Q: What is the target, and where is its site?

A: It is a thioredoxin family protein from Metamycoplasmataceae, possibly just one domain of it. The site is a mostly helical surface with an adjoining loop. All the structures here are computed, and every effect on binding is a prediction drawn from them, not a measurement.

Q: The target's sequence is: MFSLLKFKEAEEFIKNNPNNIIYLLFTTNWCGDCHMMMPICESVSYEYSNHDNISFIQVDAEEAGIFRKDSPYKVERVPTHVFIKNSKIRSIMYEYITKDIIINEIDQLRYEK

The starting design, a 71-residue minibinder, is: QSMVEIFISNYLKYRERILAFYARQYDKIVREYGGLSRLRNRLIRRLLRALESDLDALEIWYARKIIDELQ

Computed backbone of the complex, before any changes:
């Protein structure tokens, strides 16, 4: 359910889909906490599989070259969970977060105006 | 060491981390809301449902990994 994209592809997707809610997940291959978190993130994606306007994107932070650089995504550690609506970053969360927290954030964005 | 054994070991390690996290949240709820038994119990029930959901996700993911390896 998560699509692994290069960072440029992810940025283009965000720009071209302003009506989508986007769960953007930054990971690395060496990240043990990413391995723990990924089953939970995948489970979330399955719960929204019938929602075409909610997208799940994964980016390798080292491949993107932003893990050690200033960026609007503030990828200071991994995993970094970025929630986007209307092509704007709405929240950023770090490391282990529960499925309940992720679902609550996505649903808040779904129902806001 | 086989990939199956690695997957089982990782599952058990991450399960323990998740359980430790929820044990800390449980202690926090009891400490902060111990005198408000109706609210405390509601928060504990919500916490236990969230724990079950996280553990189910972990279990299903590693079960798939193991099944794929055995084929």
């Amino acid at each position: 359910m998560f699509s692994l994209l290069k960072f440029k592809e992810a940025e283009e997707f965000i720009k071209n889909n302003p009506n989508n809610i986007i769960y953007l997940l930054f990971t690395t291959n060496w990240c043990g906490d990413c391995h723990m978190m990924m089953p939970i993130c995948e489970s979330v994606s399955y719960e929204y599989s019938n929602h075409d306007n909610i997208s799940f994107i994964q980016v390798d932070a080292e491949e993107a070259g932003i893990f050690r650089k200033d960026s609007p995504y503030k990828v200071e550690r991994v995993p970094t969970h970025v929630f986007i609506k209307n092509s704007k970053i709405r929240s950023i969360m770090y490391e282990y977060i529960t499925k309940d927290i992720i679902i609550n954030e996505i649903d808040q964005l779904r129902y806001e105006k | 060491q086989s990939m199956v054994e690695i997957f089982i070991s990782n599952y058990l390690k991450y399960r323990e981390r998740i359980l430790a996290f929820y044990a800390r949240q449980y202690d926090k709820i009891v400490r902060e809301y111990g005198g408000l038994s109706r609210l405390r119990n509601r928060l504990i029930r919500r916490l236990l449902r969230a724990l079950e959901s996280d553990l189910d996700a972990l279990e299903i993911w590693y079960a798939r990994k193991i099944i794929d390896e055995l084929q």

How do they meet?

A: The binder's first helix lies against target His35, Met36 and loop residue Tyr96, with a salt bridge to Asp33. Its second helix covers target Pro39 and Ile40 and reaches Tyr96, Thr98 and Lys99. Each candidate swaps binder residues in the working design, the best so far, and is compared with it.

Q: The first swap is W61Y, in the second helix, where tryptophan rests on target Pro39. What happens?

A: It is predicted to improve binding, so Tyr61 enters the working design. The tyrosine also rests on Pro39. Aromatic faces pair well with proline rings, and the smaller ring may fit more comfortably, though the contacts don't explain the gain.

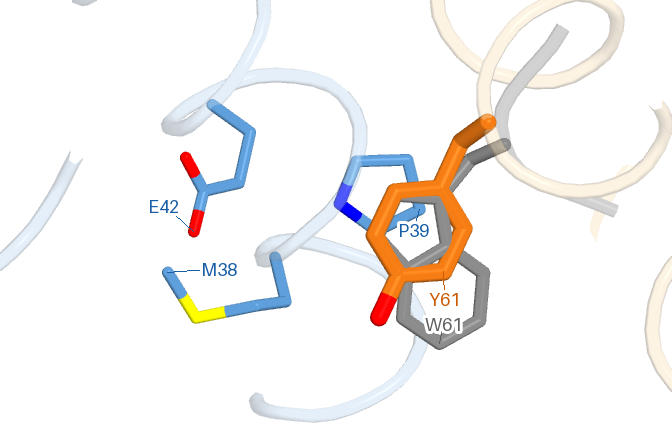
W61Y near target Met38, Pro39 and Glu42, with the old side chain gray, the new one orange and target residues blue. Dashes in these pictures mark polar contacts in a single prediction; the text counts only contacts that most of the models share.

Q: What about I18R? This first-helix isoleucine sits against target Met36 and Tyr96.

A: The swap is predicted to impair binding severely and is dropped. No reliable bound arrangement emerges, probably because a long, charged side chain is ill suited to the space between hydrophobic neighbors.

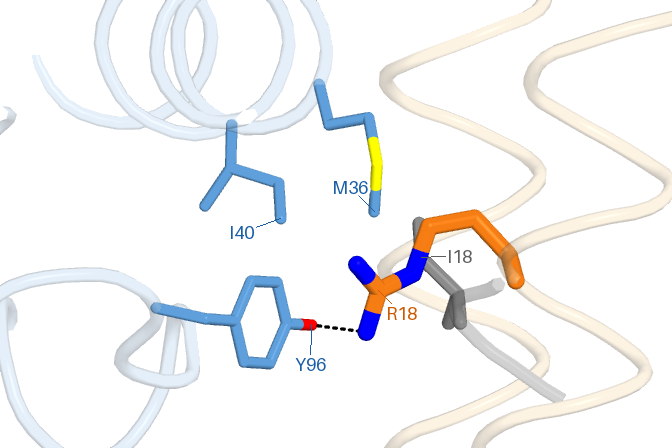
I18R with target Met36, Ile40 and Tyr96.

Q: R46H comes with D54V. Binder Arg46 has no lasting target contact, while Asp54 lies against target Ile40 and Thr98 and hydrogen-bonds to Tyr96 and the Lys99 backbone. How do they fare?

A: Together they are predicted to impair binding greatly, and neither is kept. The placement of the binder becomes uncertain. Valine's side chain cannot make the aspartate's hydrogen bonds, which makes D54V the likelier cause, but the swaps aren't separated.

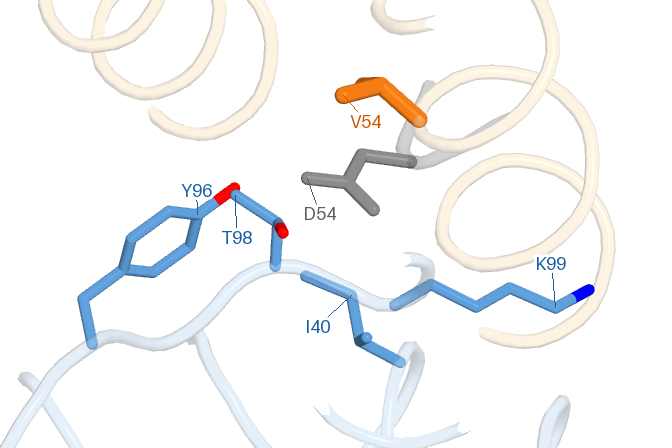
D54V overlaid on the earlier pose, with target Ile40, Tyr96, Thr98 and Lys99.

Q: And R46A with Y62S? Binder Arg46 makes no regular contact, and Tyr62 only grazes target His35 and Pro39.

A: This pair is also predicted to impair binding greatly and is discarded. There is no dependable complex to inspect. The tyrosine ring may support the interface more than its light contact suggests, although losing Arg46 could contribute.

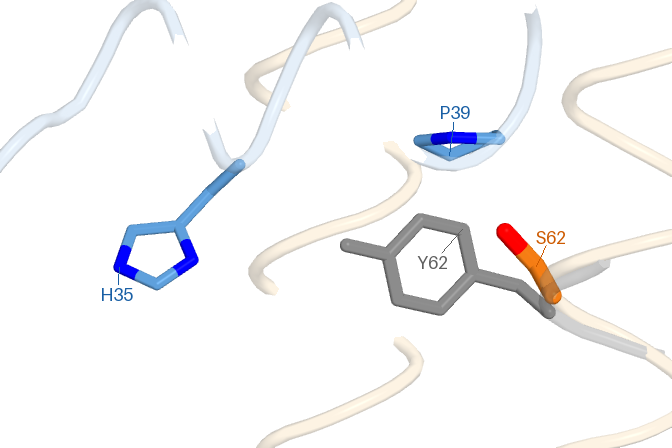
Y62S overlaid on the earlier pose, with target His35 and Pro39.

Q: L58I replaces a second-helix leucine that presses on target Pro39. What follows?

A: Leu58 stays, because the swap is predicted to impair binding sharply. The binder has no convincing placement. Isoleucine is the same size but branches next to the backbone, which may spoil the fit against the proline or strain the helix.

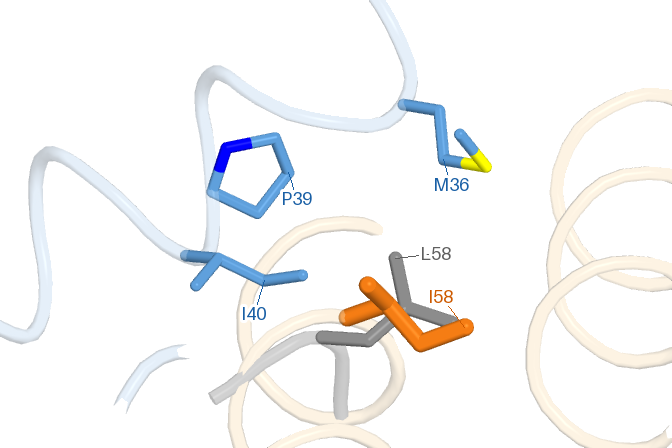
L58I with target Met36, Pro39 and Ile40.

Q: In R64K, the second-helix arginine has no consistent target contact at this stage. What does lysine do?

A: Predicted binding is essentially unchanged, and Arg64 remains. Lysine makes no consistent contact either, and it preserves a long, positively charged side chain, which may be why it is tolerated.

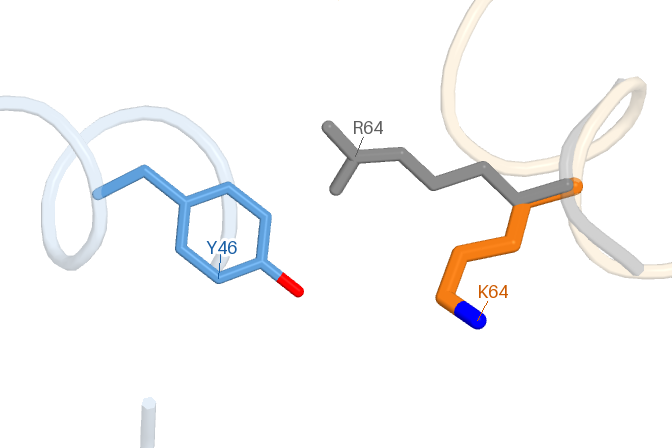
R64K with target Tyr46.

Q: Y61V and Y62D come together. Binder Tyr61 rests on target Pro39, and Tyr62 brushes His35 and Pro39. What is the result?

A: The candidate is predicted to impair binding heavily and is set aside. No trustworthy complex forms in the model. Removing both rings probably leaves Pro39 poorly covered, but this pair can't show each swap's share.

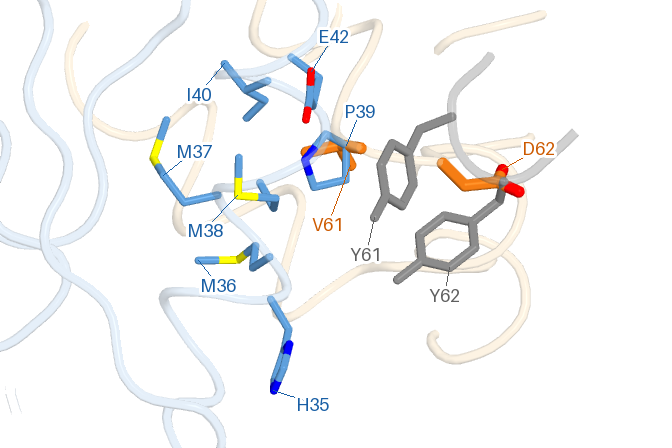
Y61V and Y62D overlaid on the earlier pose, with target residues including His35, Pro39 and Glu42.

Q: What of Y14W with Y22L, both in the first helix? Tyr14 lies on target His35 and Met36, and Tyr22 skims Tyr96 and Thr98.

A: They are predicted to impair binding markedly, so both tyrosines stay. Trp14 keeps the same partners, but Leu22 has no lasting contact. Binder Arg17 loses Met36, while binder Ala50 gains Thr98. Extra bulk at 14 or the missing ring at 22 could be responsible.

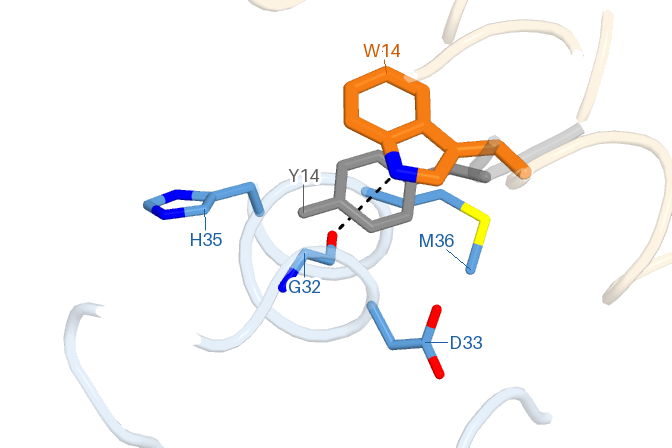
Y14W with target Gly32, Asp33, His35 and Met36, the old binder overlaid on the new pose.

Q: Y62D now appears alone, replacing the binder tyrosine that lightly touches target His35 and Pro39. How does it do?

A: Even alone it is predicted to impair binding severely, and it is rejected. The binder again lacks a reliable placement, so this swap could account for the earlier result with Y61V. Serine and aspartate are both small and polar, suggesting that the ring matters, perhaps by shielding the interface edge or bracing the binder's fold.

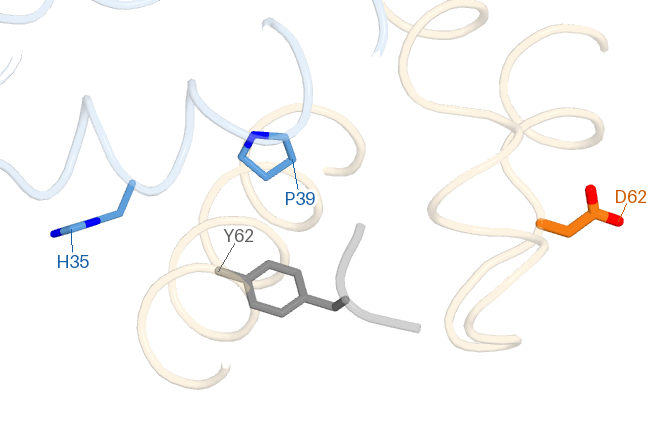
Y62D overlaid on the earlier pose, with target His35 and Pro39.

Q: F21L changes a first-helix phenylalanine that now lies against target Tyr96 and Thr98. What is the effect?

A: It is predicted to impair binding strongly and isn't carried forward. Leucine touches Met36 and Tyr96 but no longer Thr98. A broad, flat ring seems to cover this loop better than a smaller aliphatic group.

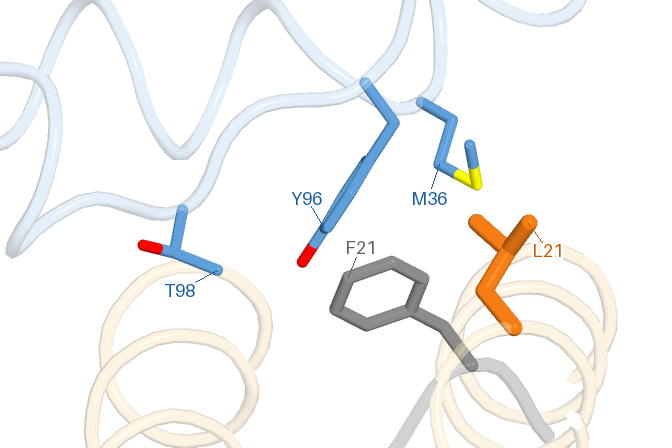
F21L with target Met36, Tyr96 and Thr98.

Q: And A57N, where the second-helix alanine nestles against target Ile40?

A: Ala57 is retained, as asparagine is predicted to impair binding greatly. The model offers no credible complex. A methyl group suits close packing against isoleucine, whereas a larger, polar amide probably crowds the spot.

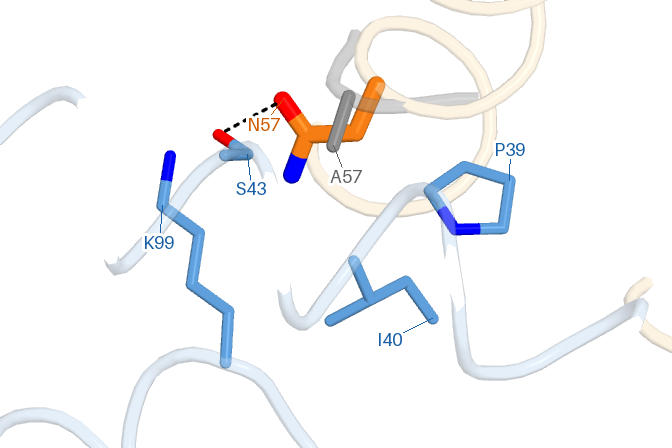
A57N with target Pro39, Ile40, Ser43 and Lys99.

Q: F21W again replaces the binder phenylalanine on target Tyr96 and Thr98. What happens here?

A: Tryptophan is predicted to improve binding greatly and joins the working design. It keeps both contacts, and binder Tyr22 now settles against Tyr96. The order of leucine, phenylalanine and tryptophan suggests that more aromatic surface helps on this loop.

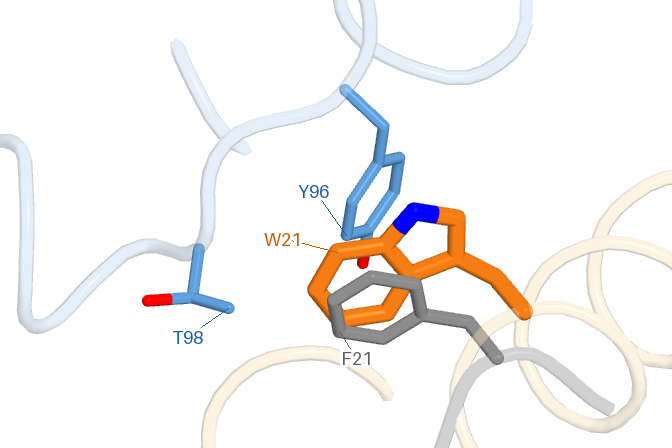
F21W with target Tyr96 and Thr98.

Q: How about I18A with Y61H? Binder Ile18 contacts target Met36 and Tyr96, and Tyr61 now contacts both Pro39 and Glu42.

A: The pair is predicted to impair binding, and the working design stands. Ala18 keeps only Tyr96 and His61 only Pro39, although binder Arg17 picks up Gly32 and binder Tyr22 picks up Thr98. Both replacements are smaller, so thinner packing at either position could explain the loss.

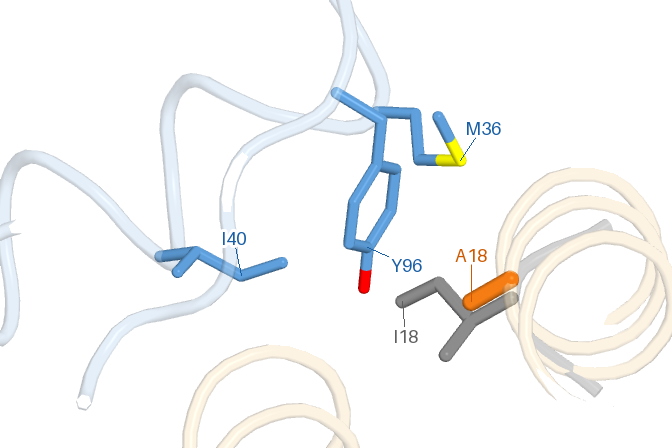
I18A with target Met36, Ile40 and Tyr96.

Q: F7L alters a first-helix phenylalanine with no persistent target contact. Does it matter?

A: Predicted binding stays about level, and Phe7 is kept. Leucine doesn't engage the target either, and another hydrophobic residue presumably serves about as well this far from the site.

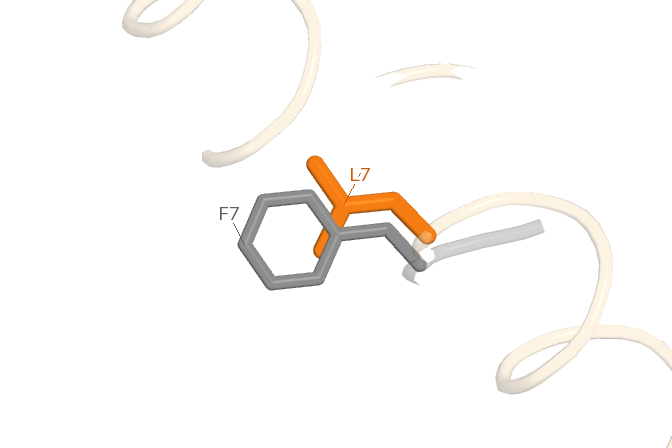
F7L, with no target residue close enough to be drawn.

Q: Y14V is paired with R17N. Binder Tyr14 covers target His35 and Met36, and Arg17 forms a salt bridge with Asp33. What comes of it?

A: These swaps are predicted to impair binding and are left behind. Val14 and Asn17 each touch Met36, but their positions no longer engage His35 or Asp33, and binder Tyr22 loses Tyr96. Shorter reach and the missing charge are both plausible causes.

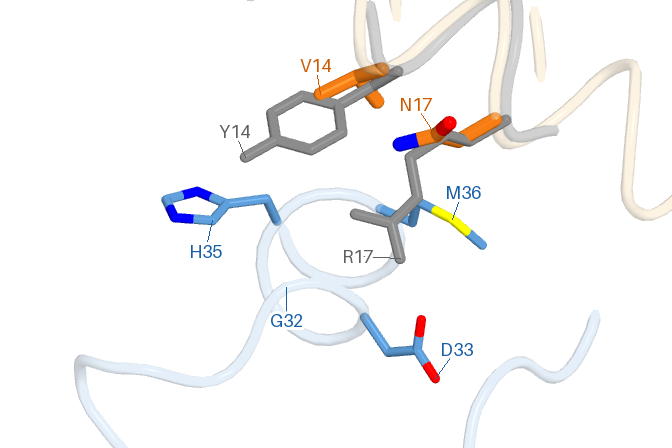
Y14V and R17N with target Gly32, Asp33, His35 and Met36.

Q: And I18T with D54E? Binder Ile18 sits on target Met36 and Tyr96, while Asp54 contacts Ile40 and Thr98 and hydrogen-bonds to Tyr96 and the Lys99 backbone.

A: The combination is predicted to impair binding greatly and isn't adopted. The binder shifts, and its Tyr61 gains target Met38. Thr18 just grazes Met36. Glu54 lies against Ile40 and Tyr96 and still hydrogen-bonds to the latter, but loses Thr98 and the backbone bond. Glutamate may be too long, or threonine too small and polar, or both.

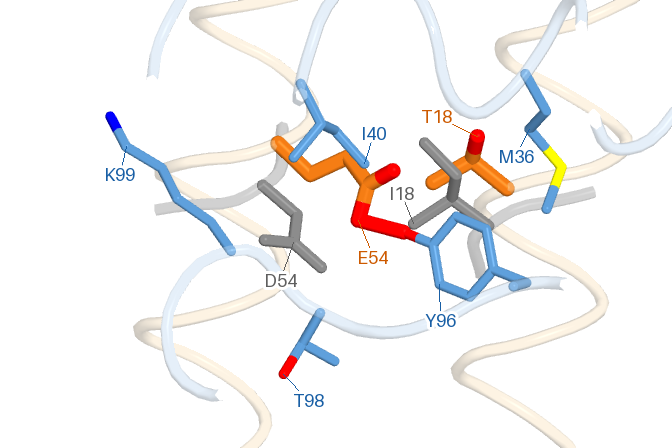
D54E and I18T with target Met36, Ile40, Tyr96, Thr98 and Lys99.

Q: Y22F comes with S53N. Binder Tyr22 rests on target Tyr96, and Ser53, in the second helix, only brushes Lys99 and Asp100. How does this candidate fare?

A: It is predicted to improve binding, and both swaps enter the working design. Phe22 contacts Tyr96 and Thr98, Asn53 hydrogen-bonds to Asp100, and binder Ala50 gains Thr98. Dropping the hydroxyl may let the ring sit closer, and the amide may reach where serine can't, but neither can be credited alone.

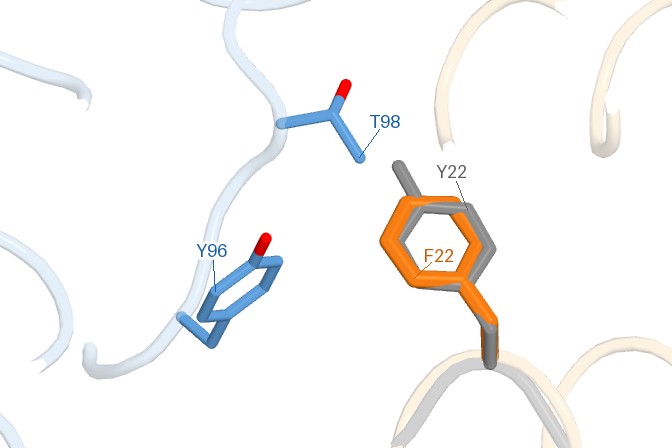
Y22F with target Tyr96 and Thr98.

Q: What about R64F? In the current working design, binder Arg64 leans on target Tyr46 and hydrogen-bonds to it.

A: Phenylalanine is predicted to impair binding severely, so the arginine stays. The bound arrangement becomes uncertain. A rigid ring can't supply that hydrogen bond, and since lysine was tolerated earlier, length and positive charge may matter here.

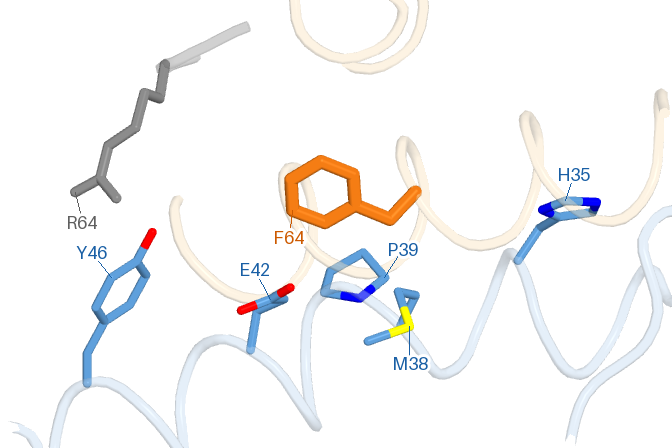
R64F overlaid on the earlier pose, with target residues including Pro39, Glu42 and Tyr46.

Q: L58V is combined with R64Q. Binder Leu58 presses on target Pro39, and Arg64 has its packing and hydrogen bond with Tyr46. What is the outcome?

A: The pair is predicted to impair binding greatly and is not kept. No dependable placement emerges. Valine branches next to the backbone as isoleucine does, while glutamine is shorter than arginine and uncharged, so either could be the cause.

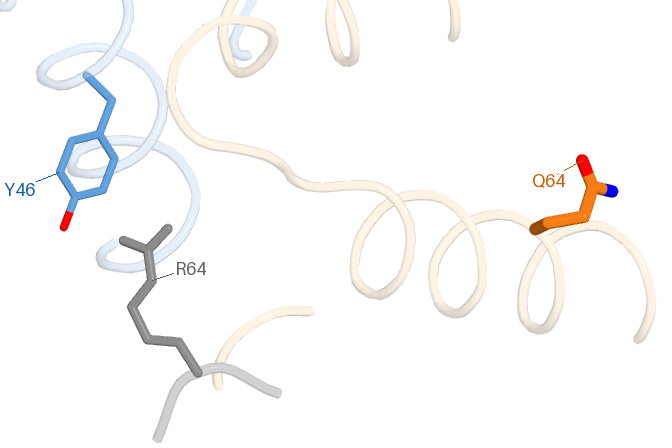
R64Q overlaid on the earlier pose, with target Tyr46.

Q: Which design is best overall?

A: The one carrying W61Y, F21W, Y22F and S53N. It is predicted to improve binding greatly over the start, and its interface is modeled with confidence.

Its sequence is: QSMVEIFISNYLKYRERILAWFARQYDKIVREYGGLSRLRNRLIRRLLRALENDLDALEIYYARKIIDELQ

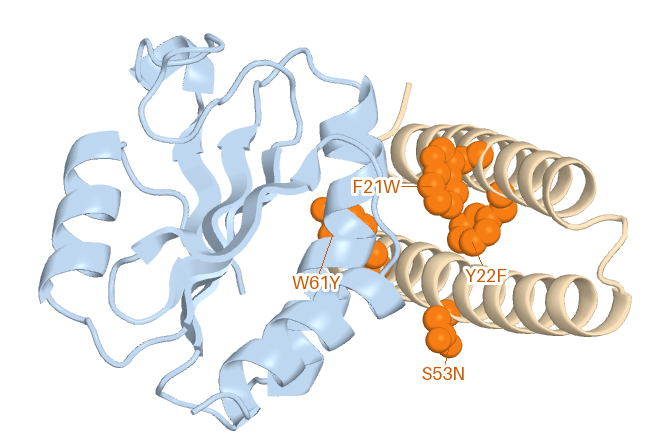
The whole final complex, with the target pale blue, the binder pale orange and the side chains that differ from the start as orange spheres.

Q: What does this target want from a binder?

A: On the binder's first helix, the predictions favor a large aromatic at 21, tryptophan being the best tried, over target Tyr96 and Thr98, with Phe22 beside it. Hydrophobic Ile18 spans target Met36 and Tyr96, Tyr14 covers His35 and Met36, and Arg17 lies against Met36.

On the second helix, they favor short, acidic Asp54 for hydrogen bonds to target Tyr96 and the Lys99 backbone, small Ala57 against Ile40, and Leu58 and Tyr61 on Pro39, with the ring of Tyr62 retained nearby. At the edges, binder Ala50 meets target Thr98, Asn53 bonds to Asp100, and long, basic Arg64 reaches Tyr46. The evidence for binder positions 14, 17, 22, 53 and 54 comes only from paired swaps, so those preferences are less certain.

The predictions argue against arginine at binder position 18, leucine at 21, a larger polar group at 57, branching next to the backbone at 58, a small polar residue at 62 and phenylalanine at 64. They favor preserving shape as well as chemistry, even where a side chain seems hardly to touch the target.